# Side-chain swaps in a minibinder against an HNH nuclease domain protein

The target was an HNH nuclease domain-containing protein from Lentisphaerota, possibly a single domain of the full protein.

Target sequence: MTDNDDDMALADDGYFVPADEDHVRREKDKARELRRSQWWKNELGHGKCHYCGQRVPPKELTMDHIVPISRGGMSRKGNVVPCCKNCNTKKKYLLPVEWQDYLDHLGGKGSLREGDQA

Its site combined a helix, bearing both nonpolar and acidic side chains, with several loops, some rich in basic residues. An 81-residue minibinder met this surface with two helices.

Starting binder: NIEKYKEKVKKAVKYIRKHKELAKKYAKQSGEEAEAIYLESVYIVPALEYDLKYFLKILKKKGYEVEIDENGNVTLRKVPQ

Predicted complex (target, then binder):
């Protein structure tokens, strides 16, 4: 429930090839371990959503896998980021093209990640 | 509404091209930030290509052929039956 990758809905991404059950189990366990790490606590401590850059209380940030576990993503530093509720919901429900539109609208407003800009 | 799908095709092409370039730019750069940009771009391109295929399928079902130029401009042409 707290990991937005775990329950990827088929409604808007039903075209992805699912990872096998062993991968999903392993990476969920690794994500649980990573959440306990000092590195992740430091990431939350910045109090910023990776996608929109808005400051939110650290307790309102969740761990988001850039490449979802269900798509073969791994639970490691380069693939996990803090994510606010709003961005978590949009990533889950929007079509990929709509998600990119959302990020594009954000990319011109602040020092977000360079990958969000043209 | 065919205009809605024409616009979705344009955007899908725009973002596919953007992310292919980003993936190429960041493919050999080090660091957590560069890796995140690379992974986002590599991951999202197949998803966007699937969106594009879906939108093109809808337009074809509605009787249109779609042409996309080098600049991402989209032209629709109604095809008889």
């Amino acid at each position: 429930m707290t990991d937005n990758d775990d329950d990827m809905a088929l409604a808007d991404d039903g075209y992805f090839v699912p990872a096998d059950e062993d991968h999903v189990r392993r990476e969920k366990d690794k994500a649980r371990e990573l959440r306990r790490s000092q590195w992740w606590k430091n990431e939350l401590g910045h109090g910023k959503c990776h996608y929109c850059g808005q400051r939110v209380p650290p307790k309102e940030l969740t761990m988001d896998h850039i490449v979802p576990i269900s798509r073969g993503g791994m639970s490691r530093k380069g693939n996990v980021v803090p994510c606010c509720k709003n961005c978590n919901t949009k990533k889950k429900y929007l079509l990929p093209v709509e998600w990119q539109d959302y990020l594009d609208h954000l990319g011109g407003k602040g020092s977000l990640r360079e990958g969000d800009q043209a | 509404n065919i205009e809605k799908y024409k616009e979705k095709v344009k955007k899908a092409v725009k973002y596919i091209r953007k992310h292919k370039e980003l993936a190429k730019k960041y493919a050999k750069q080090s660091g957590e930030e560069a890796e995140a940009i690379y992974l986002e771009s590599v991951y999202i391109v197949p998803a966007l290509e699937y969106d594009l295929k879906y939108f093109l399928k809808i337009l074809k079902k509605k009787g249109y052929e779609v042409e996309i130029d080098e600049n991402g401009n989209v032209t629709l042409r109604k095809v008889p039956q």

Below, target residues are always labelled as such, and all others belong to the binder. Binder helix 1 faced the acidic target residues E98, D101 and D104. Binder helix 2 ran from target R76, past target I66, V67 and P68, to target L95, P96 and V97.

Every structure and every effect on binding was predicted computationally, and none was measured. Each mutant was made from the running best, initially the starting binder, and compared with it.

## 1. P46→D

P46, in helix 2, had no consistent contact with the target. With aspartate there, predicted affinity increased, and the mutant became the running best.

D46 formed a salt bridge with target R71. The binder shifted, pairing E40 with target R113 while giving up some other contacts. The new charge pairs probably helped, as may the removal of proline, which lacks the backbone NH needed for helical hydrogen bonding.

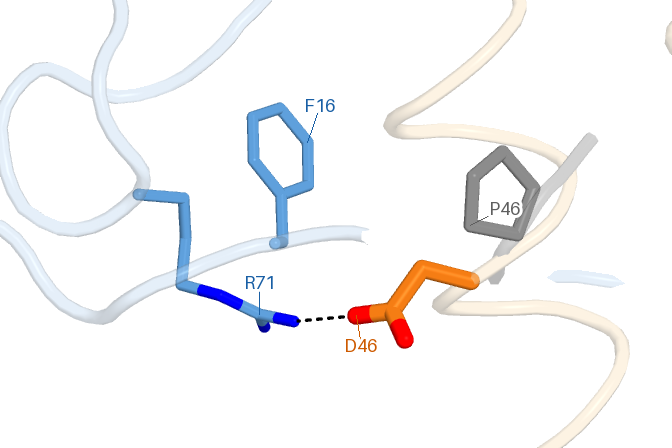
P46→D beside target F16 and R71, with the old side chain in gray, the new one in orange and target residues in blue. These views use one predicted model apiece and draw its polar contacts as dashes; the text follows the consensus of the predictions, so the two can differ.

## 2. K8→F

K8, in helix 1, formed a salt bridge with target E98. The swap was predicted to be neutral and was not kept.

F8 lay against target V97 and E98, so new packing may have compensated for the lost charge pair.

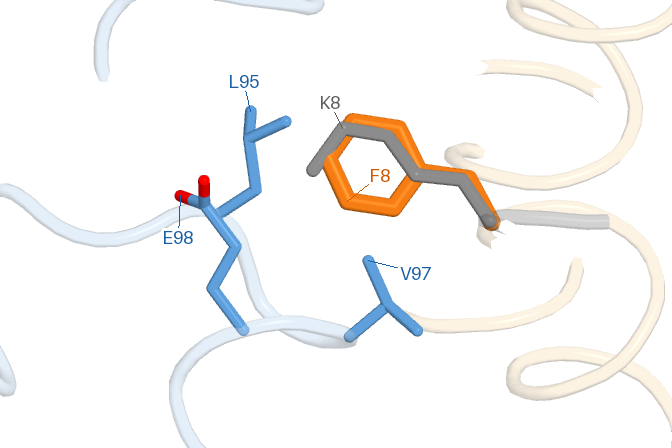
K8→F with target L95, V97 and E98.

## 3. K11→E, I44→L and F55→I

In helix 1, K11 formed a salt bridge with target D101. In helix 2, I44 touched target Q100, and F55 rested on target L95 and V97. Predicted binding was greatly reduced, and the running best stood.

L44 still reached target Q100, but E11 put a negative charge near target D101, and I55 made no lasting contact. Both charge repulsion and lost nonpolar packing were plausible causes, which this mutant could not separate.

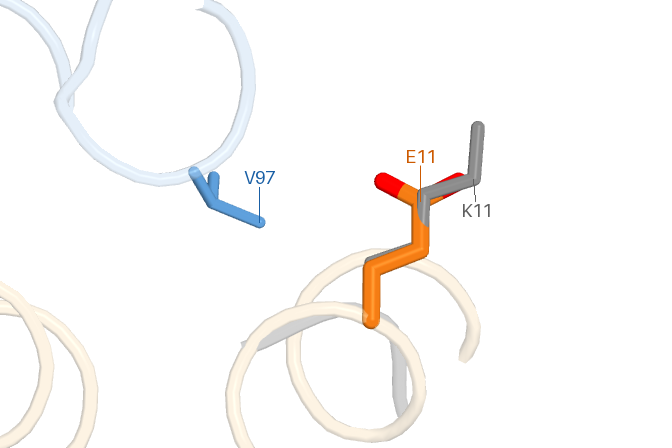
K11→E with target V97.

## 4. K18→R, Y54→R and L56→K

K18, in helix 1, only grazed target D104, while Y54 and L56 in helix 2 had no regular partners. The mutant was a better predicted binder, and all three swaps were carried forward.

R18 formed a salt bridge with target D104, and R54 lay against target M8, A11 and D12. K56 stayed out of contact. As the binder shifted, Y50 also gained a hydrogen bond to target D12. Arginine's reach may have helped at either position, but no swap could be credited alone.

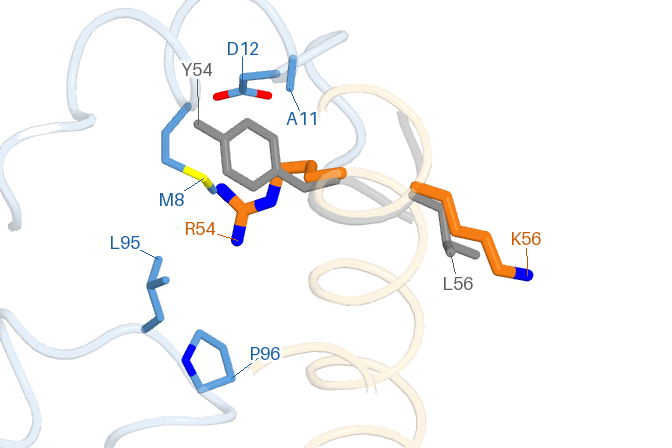
Y54→R and L56→K with target M8, A11, D12, L95 and P96.

## 5. I37→D and Y50→F

In helix 2, I37 touched target E114. Y50 packed against target Y15 and made hydrogen bonds to its backbone and to target D12. Predicted binding was essentially unchanged, so neither swap was kept.

D37 fell out of contact, while F50, lacking the hydroxyl, packed against target Y15 and F16. Helix 1 traded its salt bridges to target D104 for packing against target L112. The gains and losses apparently balanced.

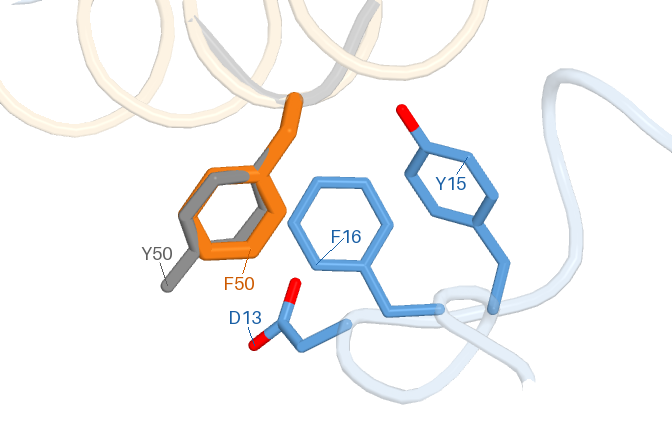
Y50→F with target D13, Y15 and F16.

## 6. K4→R and F55→N

K4, early in helix 1, touched target N4, and F55 in helix 2 contacted target M8, L95 and V97. Together the swaps were predicted to destabilize the complex severely, and they were discarded.

Neither new side chain held a contact. D51 also lost its hydrogen bond to the backbone of target V97, and K8 its salt bridge. Small, polar asparagine was probably a poor match for the nonpolar patch, although a contribution from R4 could not be excluded.

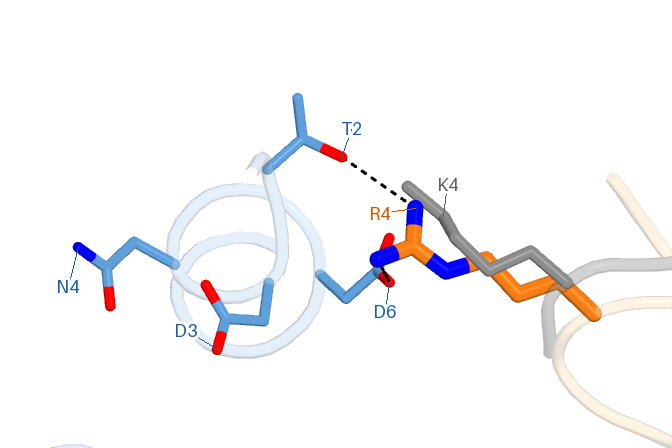
K4→R with target T2, D3, N4 and D6.

## 7. K8→I and K11→R

These helix 1 lysines paired with target E98 and D101, respectively. Predicted affinity decreased sharply, leaving the running best in place.

R11 kept its salt bridge, whereas I8 only brushed target V97. The binder moved, losing contacts that included K14 with target D104 and L48 with target Q100. Since K8→F had been tolerated, the missing bridge to target E98 seemed an insufficient explanation. Losing it without replacement packing may have mattered, as may the shift.

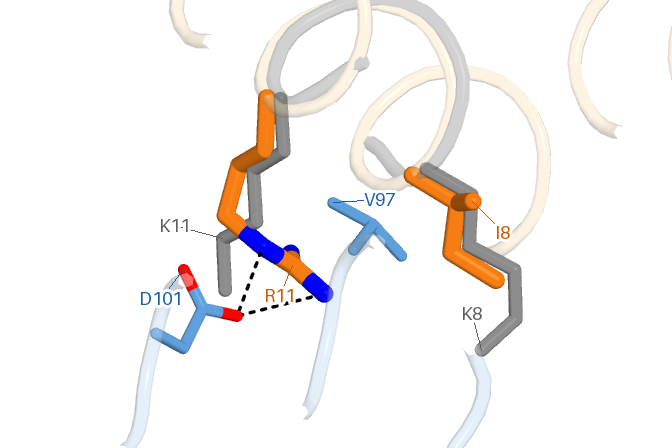
K8→I and K11→R with target V97 and D101.

## 8. E32→D

E32, in helix 2, made only glancing contact with target K77. Shortening it left predicted affinity about the same, and glutamate was retained.

D32 had no consistent partner, though a few contacts appeared elsewhere. There was probably little to lose at this peripheral position.

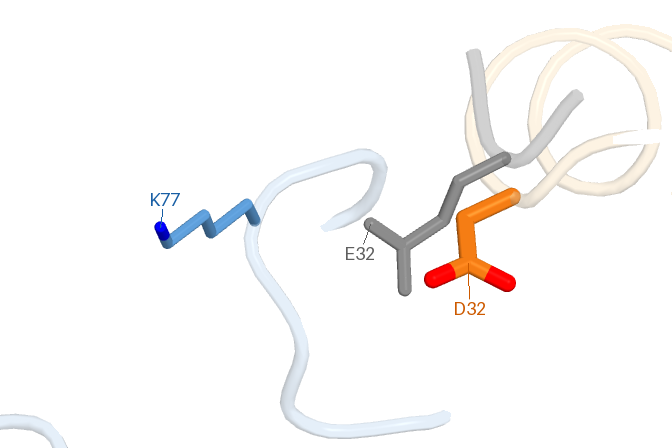
E32→D with target K77.

## 9. Y15→H

The binder's Y15, in helix 1, lay across target V97, Q100, D101 and D104, with hydrogen bonds to both aspartates. The swap was predicted to be deleterious and was rejected.

H15 kept only the packing against target Q100 and the hydrogen bond to target D101. K14 also lost its salt bridge. The smaller ring apparently could not span the target helix as tyrosine had.

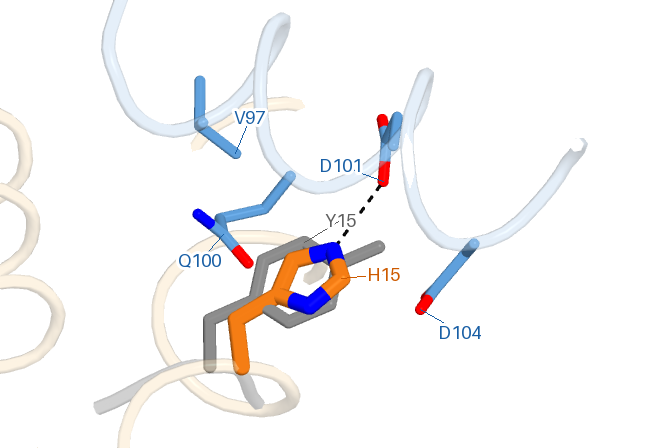
Y15→H with target V97, Q100, D101 and D104.

## 10. A47→Q and Y50→Q

In helix 2, A47 touched target P96, while Y50 engaged target D12 and Y15. Predicted binding was improved, and both glutamines entered the running best.

Q47 still lay against target P96. Q50 preserved the packing and backbone hydrogen bond with target Y15, but not the bond to target D12. The binder shifted, bringing E32 against target R76 and drawing R54 away from target M8 and A11. These contacts did not clearly explain the gain or show which swap produced it.

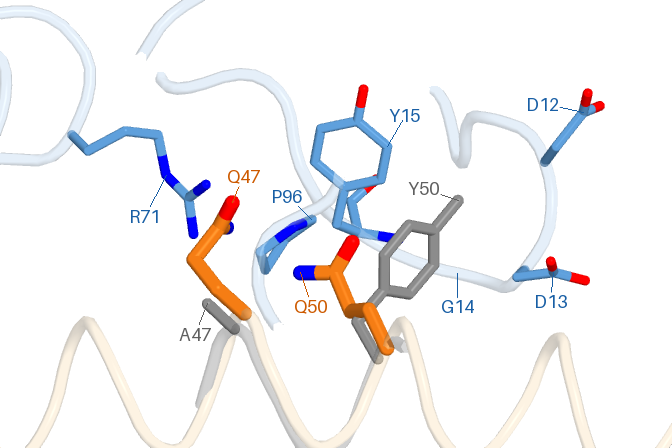
A47→Q and Y50→Q with target D12, D13, G14, Y15, R71 and P96.

## 11. E35→D and I44→V

In helix 2, E35 formed a salt bridge with target R76, and I44 touched target Q100. Trimming each by one carbon was predicted to be neutral, and the running best stood.

D35 scarcely reached target R76, while V44 kept its packing. Neither that salt bridge nor isoleucine's extra carbon seemed essential.

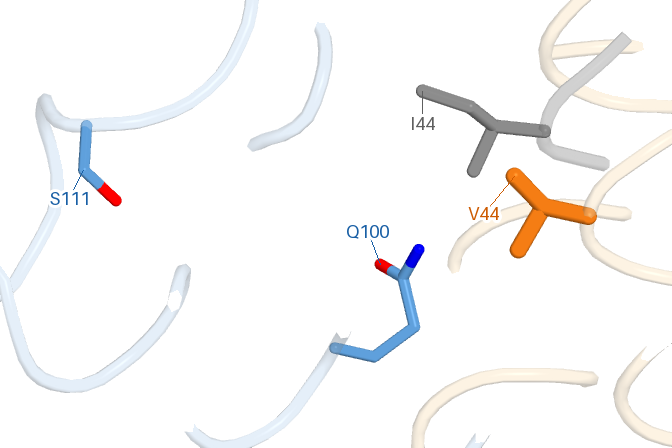
I44→V with target Q100 and S111.

## 12. Y26→D, E40→A and R54→M

Y26, in helix 1, made a hydrogen bond to target E114. In helix 2, E40 touched target I66 and paired with target R113, while R54 now only grazed target L95. The mutant was a comparable predicted binder and was not adopted.

D26 lost contact, A40 kept only the packing against target I66, and M54 settled against target L95. New packing there and elsewhere may have offset the lost polar interactions.

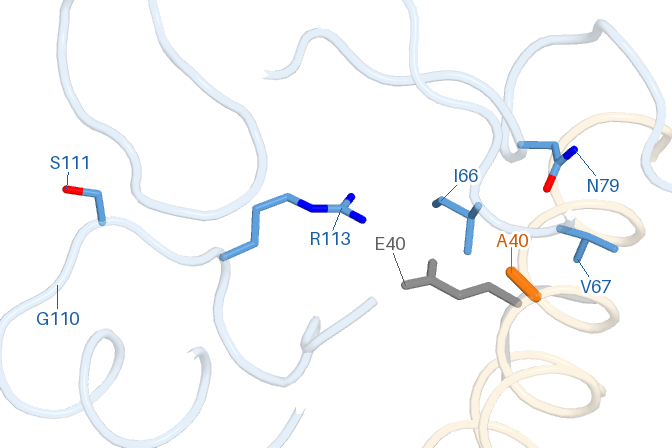
E40→A with target I66, V67, N79, G110, S111 and R113.

## 13. K11→F

K11, in helix 1, lay against target D101 and formed a salt bridge with it. Predicted affinity hardly moved, so lysine stayed.

F11 only skimmed target V97 and D101, while V42, Y43 and D46 gained contacts with target F16. The salt bridge thus appeared dispensable, suggesting that its loss alone had not caused the drop in mutant 3.

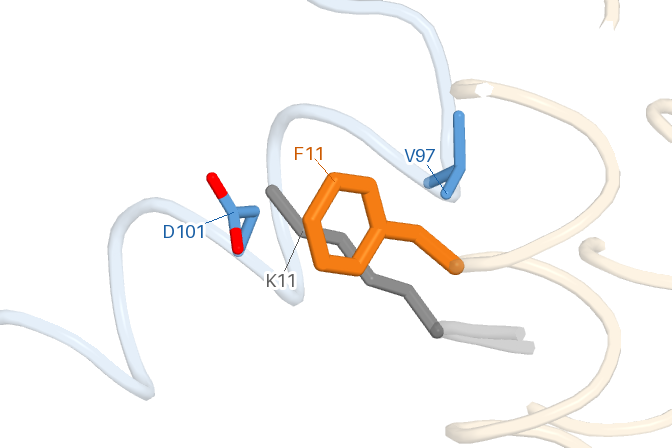
K11→F with target V97 and D101.

## 14. E32→L, A36→M and Y43→N

Along helix 2, E32 touched target R76, A36 touched target G78, and Y43 covered target V67, P68 and R71. This mutant was a poorer predicted binder and was set aside.

L32 made only marginal contact, and M36 moved onto target N79. N43 retained target V67 and R71, adding a hydrogen bond to the arginine, but lost target P68. Removing the broad aromatic surface was a plausible cause, though the other swaps may have contributed.

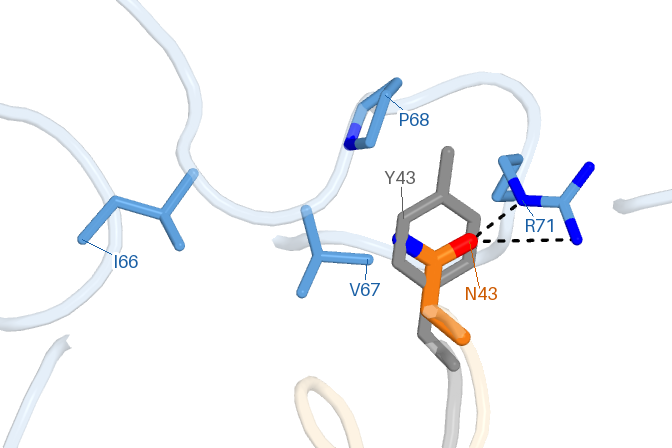
Y43→N with target I66, V67, P68 and R71.

## 15. H19→N, I37→T and Q47→E

H19, in helix 1, made a hydrogen bond to target Q100. In helix 2, I37 touched target R113, and Q47 touched target P96. Predicted binding was about the same, and none of the swaps was kept.

N19 and T37 lost their contacts, and E40 its salt bridge. E47 stayed on target P96 and added a bridge to target R71, which may have compensated.

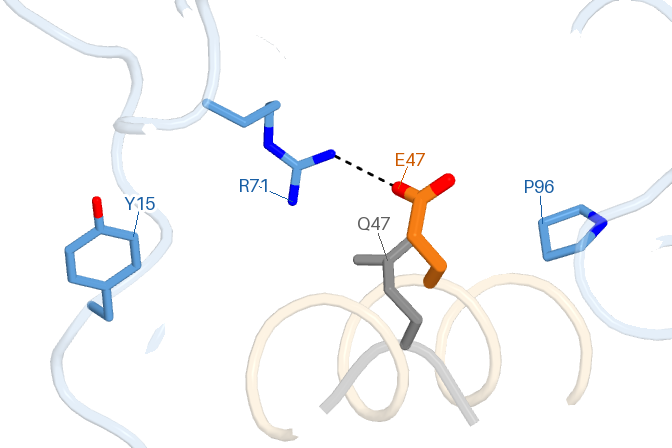
Q47→E with target Y15, R71 and P96.

## 16. K14→R

K14, in helix 1, paired with target D104. The swap was predicted to be neutral, and lysine was retained.

The binder shifted, and R14 found no lasting partner despite carrying the same charge. The bridge may have been redundant because R18 also paired with target D104.

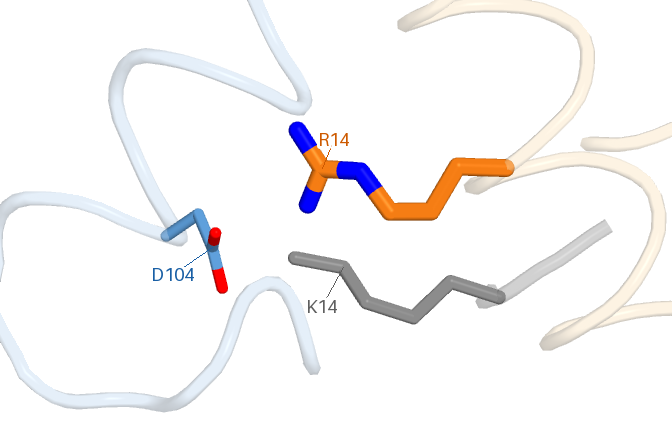
K14→R with target D104.

## 17. F55→L

F55, in helix 2, rested on target L95 and V97. With leucine in its place, predicted affinity decreased, and the swap was rejected.

L55 failed to hold either contact, and the binder shifted. Nonpolar character alone was apparently insufficient without the ring's size and reach. This single swap supported the inference that losing F55 had contributed to the drops in mutants 3 and 6.

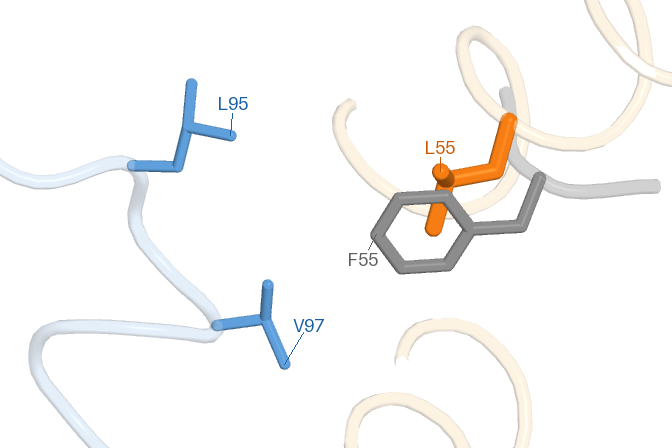
F55→L with target L95 and V97.

## The overall best design

Mutant 10 was the overall best, carrying K18→R, P46→D, A47→Q, Y50→Q, Y54→R and L56→K. It was a far better predicted binder than the starting design, and its interface was modelled with confidence.

Final binder: NIEKYKEKVKKAVKYIRRHKELAKKYAKQSGEEAEAIYLESVYIVDQLEQDLKRFKKILKKKGYEVEIDENGNVTLRKVPQ

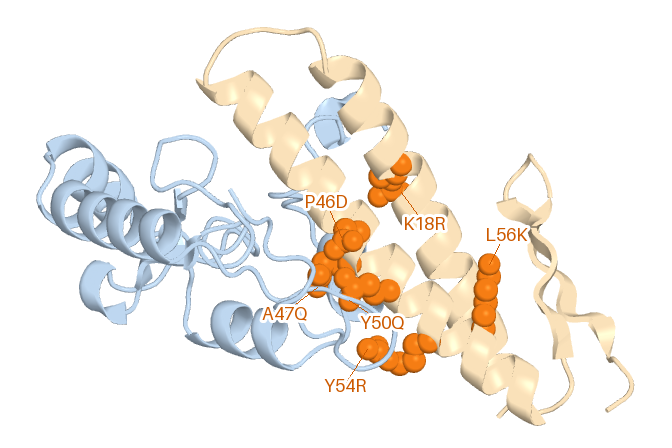
The final complex, with the target in pale blue, the binder in pale orange and side chains that differ from the start as orange spheres.

## What this target wants from a binder

The predictions most clearly favored two aromatic anchors, each supported by a single swap. Y15 supplied both packing and hydrogen bonds along the target helix, and F55 covered target L95 and V97. Y43, over target V67, P68 and R71, was a possible third. L48 and D51 also engaged target P96 and V97 but were never varied.

Around these anchors, the favored design matched the local charge, with aspartate replacing proline at position 46 opposite target R71 and basic helix 1 residues facing the target's acids. R18, near target D104, and the glutamines at 47 and 50, against target P96 and Y15, were favored only as parts of combined swaps. Individual salt bridges from positions 8, 11, 14, 35 and 40 could be lost at little predicted cost.

The predictions argued against smaller side chains at 15 and 55 and, less certainly, at 43. They also disfavored combining I8 with R11, and suggested caution over placing an acid at position 11 beside target D101.